Researcher: The surface in question is a patch of loops, helices and a short strand on a cytoplasmic protein from Bacillota. The binder is a nanobody, numbered sequentially rather than by an antibody scheme.

Target: MSNKDIDLVKAKEHSAHNRQSLTTEQVCGCFFCQRIFDSKEIAWSDDDDTAMCPYCGIDAVIGESSGLPITKQFLRSMREYWFTESE

Starting binder: ELQLVESGGGLVQAGGSLTVSCAASGRTISDFTLGWSRQAPGKERELVAVIQPNGTKPYADTVKGRFTISRDNAKNTLYLQMNSLKPEDTAMYYCAAIGRDDRYTVYWGQGTQVTVSG

The predicted pose of the binder on its target:
Amino acid sequence: MSNKDIDLVKAKEHSAHNRQSLTTEQVCGCFFCQRIFDSKEIAWSDDDDTAMCPYCGIDAVIGESSGLPITKQFLRSMREYWFTESE
Amino acid sequence: ELQLVESGGGLVQAGGSLTVSCAASGRTISDFTLGWSRQAPGKERELVAVIQPNGTKPYADTVKGRFTISRDNAKNTLYLQMNSLKPEDTAMYYCAAIGRDDRYTVYWGQGTQVTVSG
């Protein structure tokens, strides 16, 4: 694996158990559907501590609070690494 | 291996309704995140509706209140009920399934055409 792949593995850690880090208004992105949105759009249930994308419903949401670049280019890289398509 | 086949597309007048279906085979759909995407000529494919295993149903803003996603696990089939159709809903509609256990493999169908006239 390249250094890029190692960084993408660590980056995914910010997509789980991220309720506390996403409570501050910030830019977020989903690395499945590649949409960029405001954290206010995330709908939380009382029991959830992991964000789901308000557009595609996948738990692939990262925010600026992680220190990660929330850009189309970075979200695409995360998608390509974490999501594979069947034939 | 999971296979997805869409059906039910066709020509419909603006204001009309249509249901498209996605029959799955090879694996059961109950554990997948399932969805409908669409692609109009000259545009990128866009996600329309999703249903997660827990029943959560996010919709694109452009279809909220008009489209309903559903599934029938006994028939291994996903549905999209489309009401109040508009010419801008004209697109090829694709069924998708996403498995979570092996780096999120995405399965796609071949698509069914929906054309809204008027």

Modeller: All structures and binding effects here are computed estimates, untested by experiment.

Researcher: What happens with Q52→E in the binder's CDR2 loop, plus V106→D and Y107→N in CDR3?

Modeller: The starting binder has no reliable placement, so its contacts are unknown. This mutant ranks lower. It cannot be placed either, leaving the drop unexplained, and the start remains the running best.

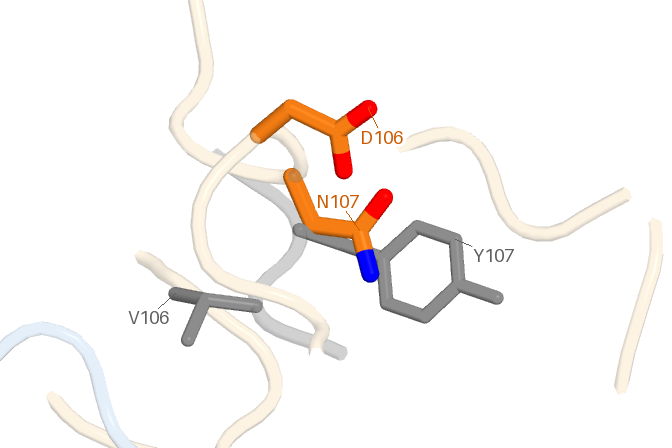
V106→D and Y107→N, with the old binder overlaid on the new pose: old side chains are gray, new ones orange, and target residues, here too distant to draw, blue. Dashes in these pictures mark polar contacts in a single prediction; the discussion ignores those that don't recur across predictions.

Researcher: And P58→F in CDR2 with D102→Y in CDR3?

Modeller: The predicted effect is strongly positive, making this the running best. Binder F58 lies against the target's P54–G57 loop, and Y102 meets target W82. The rings plausibly anchor separate patches, though neither earns credit alone.

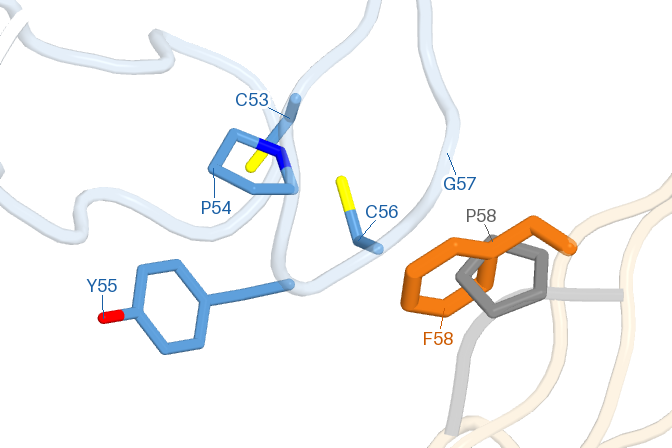
P58→F beside target C53–G57.

Researcher: What about F58→Y, Y102→F and Y104→G?

Modeller: Besides those rings, this alters Y104, which touches target K12 and F83 and pairs its backbone with W82 and T84. The mutant ranks far lower. Its placement becomes uncertain; glycine may loosen the paired segment, but the other mutations could contribute.

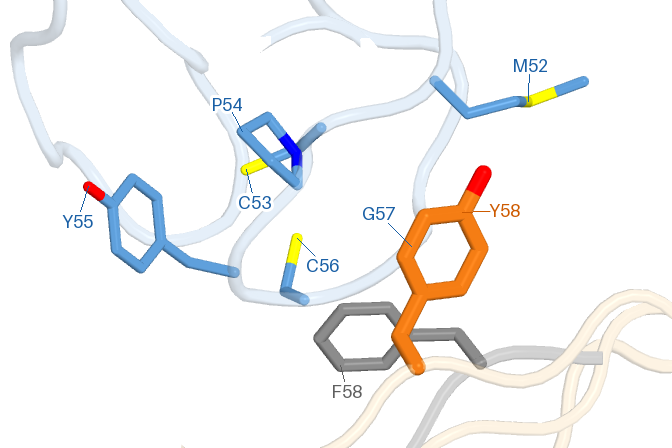
F58→Y beside target M52–G57.

Researcher: And I98→F, R100→K and T105→Q, all in CDR3?

Modeller: I98 touches target F32, R100 forms a salt bridge with D59, and T105 meets S86. The combination is predicted to be deleterious. F98 adds target I58, K100 keeps the bridge and Q105 hydrogen-bonds to T84, while binder V106 loses E85. These contacts offer no clear explanation.

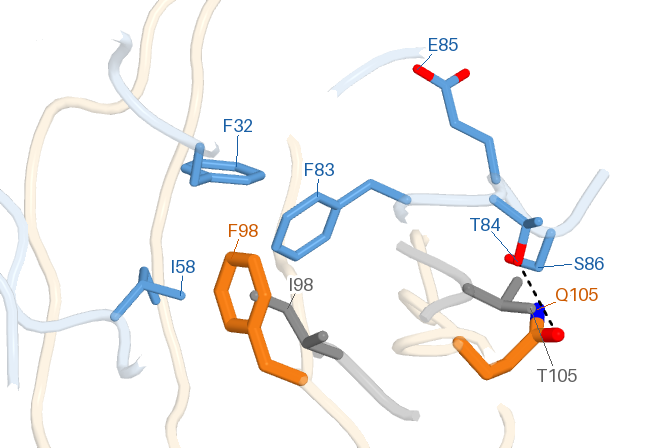
I98→F and T105→Q with target F32, I58 and F83–S86.

Researcher: Suppose I98→F comes with Y104→V?

Modeller: Again I98 starts on target F32, and Y104 on K12 and F83. This mutant ranks higher and is carried forward. F98 spans target F32, I58 and F83, binder L47 gains F32 and I58, and V104 keeps F83 and the backbone pairing. Fuller hydrophobic burial may outweigh losing R100's bridge and V106's contact with E85.

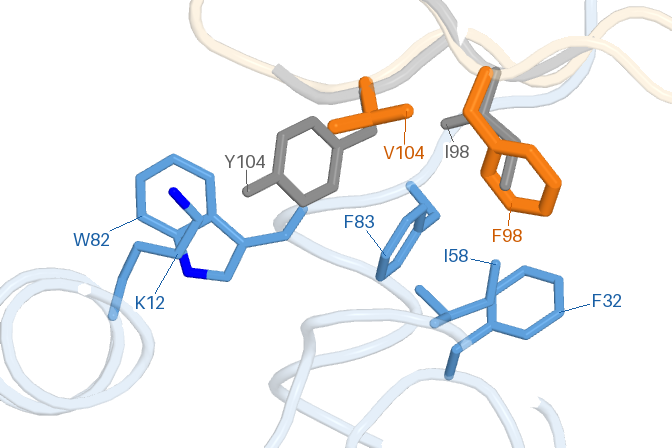
Y104→V and I98→F with target K12, F32, I58, W82 and F83.

Researcher: How do F58→Y and F98→L fare?

Modeller: F58 covers the target loop, and F98 that hydrophobic cluster. The result is a much poorer predicted binder. Both replacements keep their partners, but binder L47 and V50 lose target I58. Leucine may fill the cluster less well, or tyrosine's hydroxyl may fit badly.

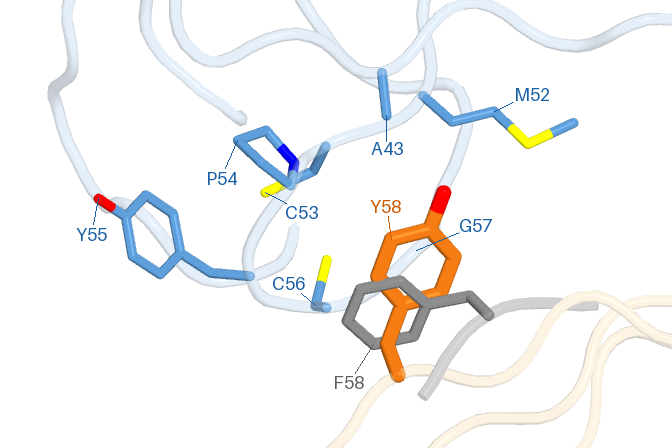
F58→Y with target A43 and M52–G57.

Researcher: What of Y102→R with V104→M?

Modeller: Y102 rests on target W82, while V104 pairs with the backbone of W82 and T84. The predicted effect is negative. R102 only grazes W82, and binder R103 stops nestling against Y81 and W82. M104 reaches K12, F31, W82 and F83 but loses the pairing, so broader contact apparently fails to compensate.

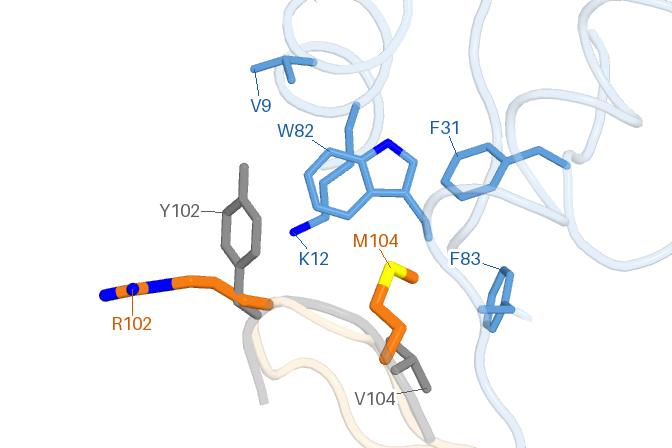
V104→M and Y102→R with target K12, F31, W82 and F83.

Researcher: And T56→A, F58→I and R103→V?

Modeller: T56 touches target M52, F58 covers the loop, and R103 lies along Y81 and W82, hydrogen-bonding to Y81. This mutant ranks far lower. A56 has no stable partner, I58 reaches only M52 and G57, and V103 meets W82 and F83 without hydrogen bonds. Binder V50 and F98 also shed contacts, suggesting that the shorter side chains loosen the fit.

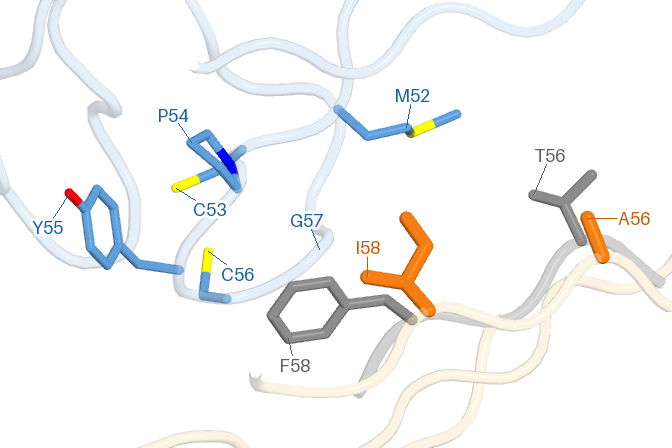
F58→I and T56→A beside target M52–G57.

Researcher: What do V104→Y and T105→I do?

Modeller: V104 sits on target F83, and T105 on S86. The pair is predicted to be strongly deleterious. Yet Y104 keeps the pairing and adds K12 and another hydrogen bond to T84, while I105 retains S86. The contacts don't explain the drop.

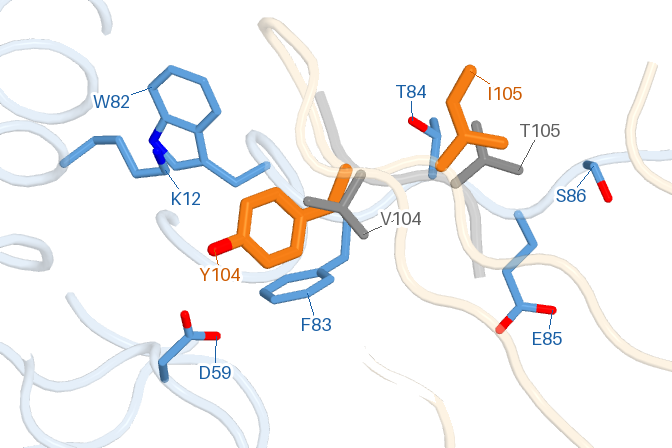
V104→Y and T105→I with target K12, D59 and W82–S86.

Researcher: And F58→N with D101→G?

Modeller: F58 spans target P54–G57, whereas D101 has no consistent partner. The predicted effect is strongly negative. N58 touches only G57; binder T56 loses M52 and F98 loses F83, although W108 gains E85. A small polar amide probably cannot replace the ring's broad face.

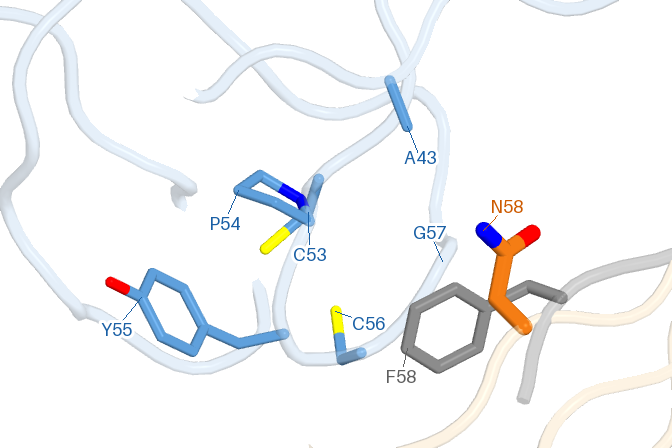
F58→N with target A43 and C53–G57.

Researcher: What about the reversions F58→P and V104→Y?

Modeller: F58 holds the target loop and V104 the strand. The mutant ranks far lower and cannot be placed reliably. Since Y104 is compatible with a defined pose in earlier mutants, losing F58 is the likelier cause.

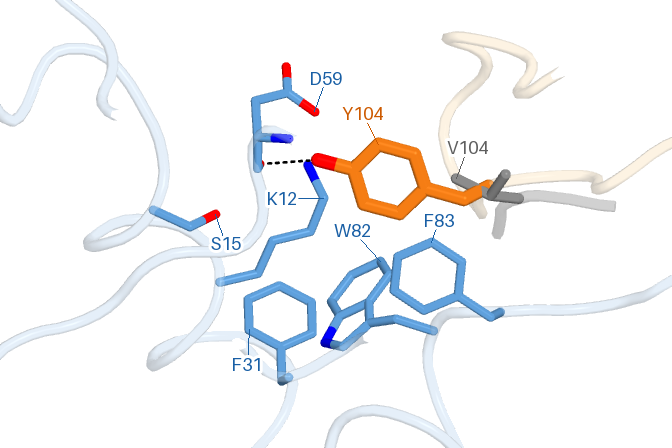
V104→Y with target K12, F31, W82 and F83.

Researcher: And R103→F with V104→S?

Modeller: R103 hydrogen-bonds to target Y81, and V104 to W82 and T84. This is a much poorer predicted binder. Both new residues merely brush target K12, and binder T56 loses M52, suggesting that this stretch of CDR3 slips from its site.

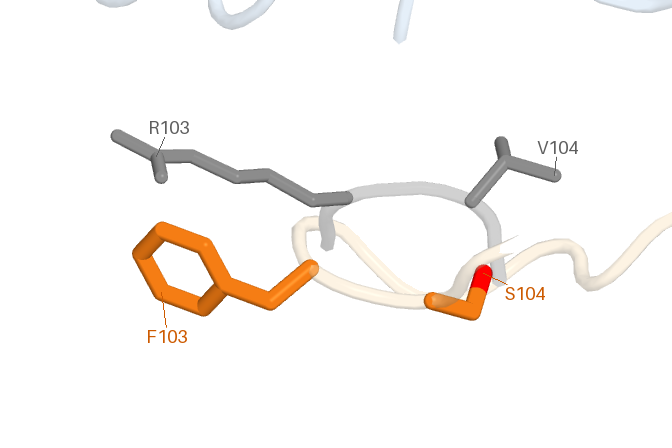
V104→S and R103→F, with the old binder overlaid on the new pose and no target residue near enough to draw.

Researcher: How about Q52→K with F58→P?

Modeller: Binder Q52 touches target M52, beside the stretch that F58 covers. These mutations are predicted to be strongly deleterious. No dependable pose emerges, consistent with F58 being an anchor.

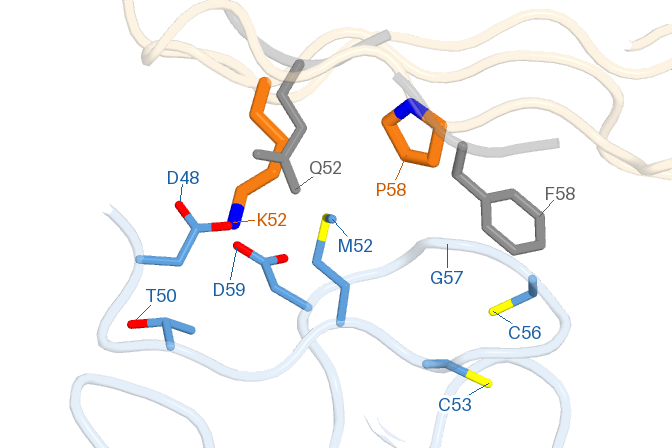
F58→P and Q52→K with target D48, M52, C56, G57 and D59.

Researcher: And F58→P with Y107→E?

Modeller: F58 starts on the target loop and Y107 on S86. The mutant ranks far lower, again without a trustworthy placement. The recurring proline obscures glutamate's own effect.

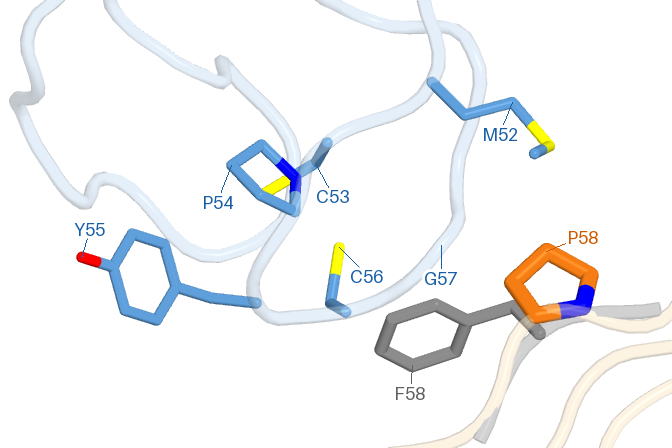
F58→P, overlaid on the earlier pose, beside target M52–G57.

Researcher: What follows from F98→M and V106→N?

Modeller: F98 occupies the hydrophobic cluster, while V106 touches target F83 and pairs with the backbone of T84 and S86. The predicted effect is large and negative. The pose is unresolved, perhaps because flexible methionine and polar asparagine cover F83 poorly.

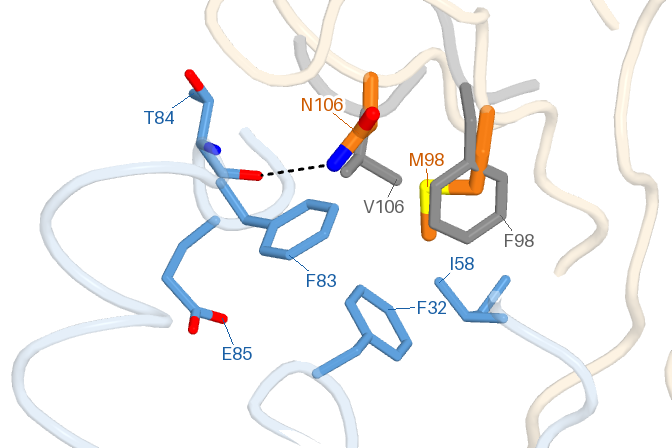
V106→N and F98→M with target F32, I58 and F83–E85.

Researcher: And F58→M with F98→P?

Modeller: These rings cover the target's loop and cluster, respectively. Replacing them gives a far poorer predicted binder with no clear placement. Both aromatic faces disappear, and proline may also distort CDR3.

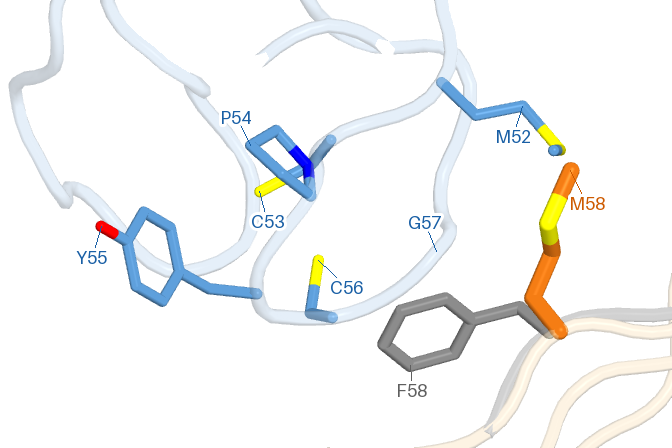
F58→M, overlaid on the earlier pose, beside target M52–G57.

Researcher: What about R103→K, V104→Y and V106→I?

Modeller: R103 engages target Y81 and W82, and both valines touch F83. This mutant ranks higher and becomes the running best. K103 keeps both partners and the bond to Y81's backbone. Y104 adds side-chain contact with K12, F31 and W82, and I106 adds F32 and E85, both preserving their backbone pairing. Binder V50 gains G57, and R100 regains its bridge to D59. Extra burial with intact pairing may explain the gain, though no mutation is isolated.

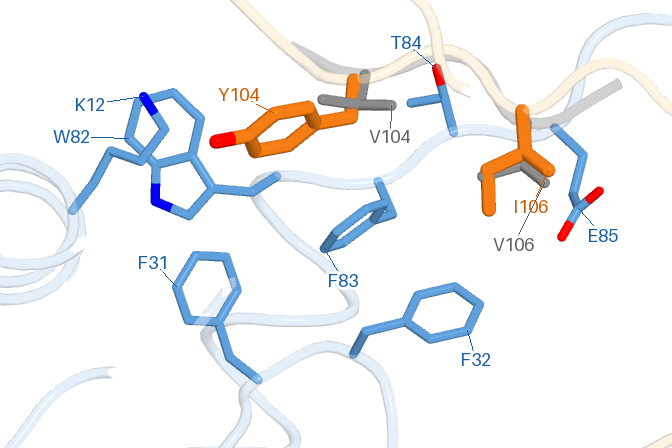
V106→I and V104→Y with target K12, F31, F32 and W82–E85.

Researcher: And Q52→R, P53→E and D101→G?

Modeller: Q52 touches target M52 and hydrogen-bonds to G57's backbone; P53 and D101 lack lasting contacts. The combination is predicted to be deleterious. R52 forms salt bridges with D48 and D59, and binder L47 and F58 gain contacts, but N54 loses its bond to target D48, T56 loses M52 and Y104 loses F31. The new charge pairs may not repay that disruption.

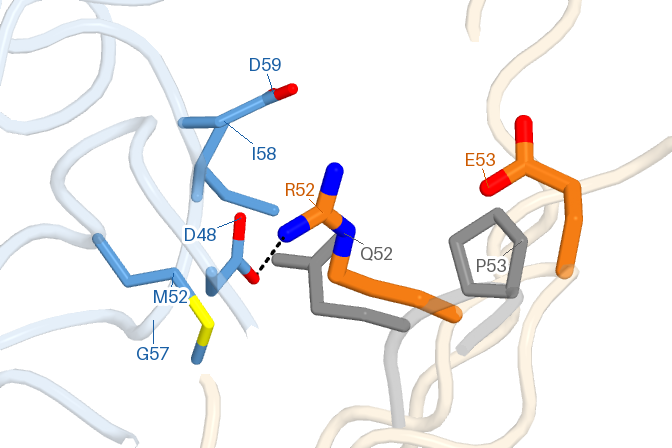
Q52→R and P53→E with target D48, M52 and G57–D59.

Researcher: How do V50→I and Y107→T compare?

Modeller: V50 touches target G57 and I58, and Y107 rests against S86. The mutant ranks lower. I50 keeps only I58, and T107 hydrogen-bonds to S86, which may not make up for the lost surface contact.

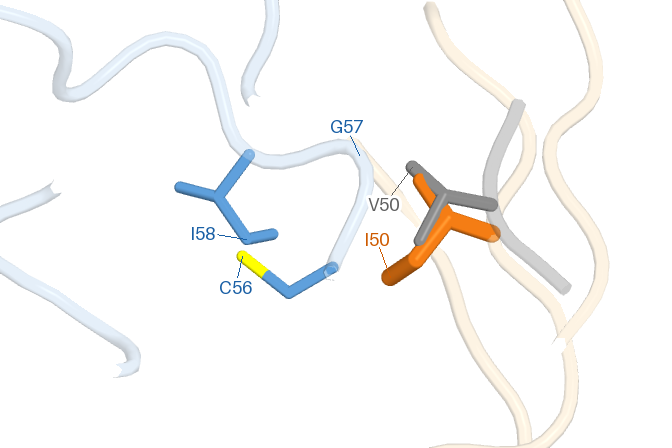
V50→I beside target C56, G57 and I58.

Researcher: Which design is best overall?

Modeller: The one carrying P58→F, I98→F, D102→Y, R103→K and V106→I, with Y104 restored. It ranks far higher than the start, with moderate confidence in its predicted interface.

Final binder: ELQLVESGGGLVQAGGSLTVSCAASGRTISDFTLGWSRQAPGKERELVAVIQPNGTKFYADTVKGRFTISRDNAKNTLYLQMNSLKPEDTAMYYCAAFGRDYKYTIYWGQGTQVTVSG

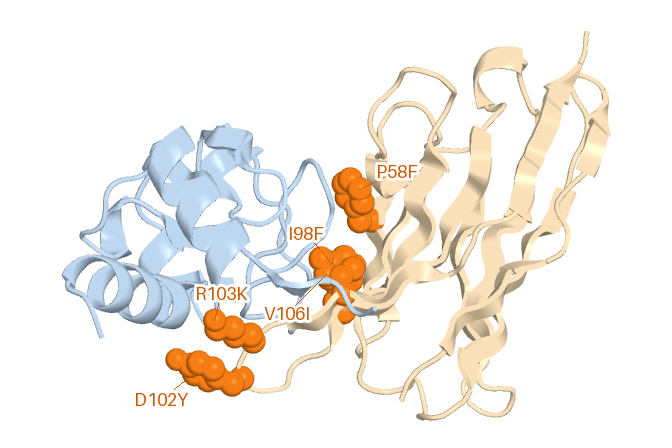
The final complex, with the target pale blue, the binder pale orange and side chains differing from the start as orange spheres.

Researcher: What does this target want from a binder?

Modeller: The predictions favor phenylalanine at binder position 58 against the target's P54–G57 loop, and at 98 against target F32, I58 and F83. They favor tyrosine at 102 on W82, and a long hydrogen-bond donor at 103 reaching Y81. Positions 104 and 106 should pair their backbones with target W82, T84 and S86 while covering F83, using tyrosine or valine at 104, depending on its neighbors, and a branched hydrophobic residue at 106.

Because mutations come in groups, these preferences are inferences. The predictions disfavor replacing either phenylalanine, putting glycine or small polar residues at 104 or 106, changing T105, and trading the contacts around binder Q52 for extra salt bridges.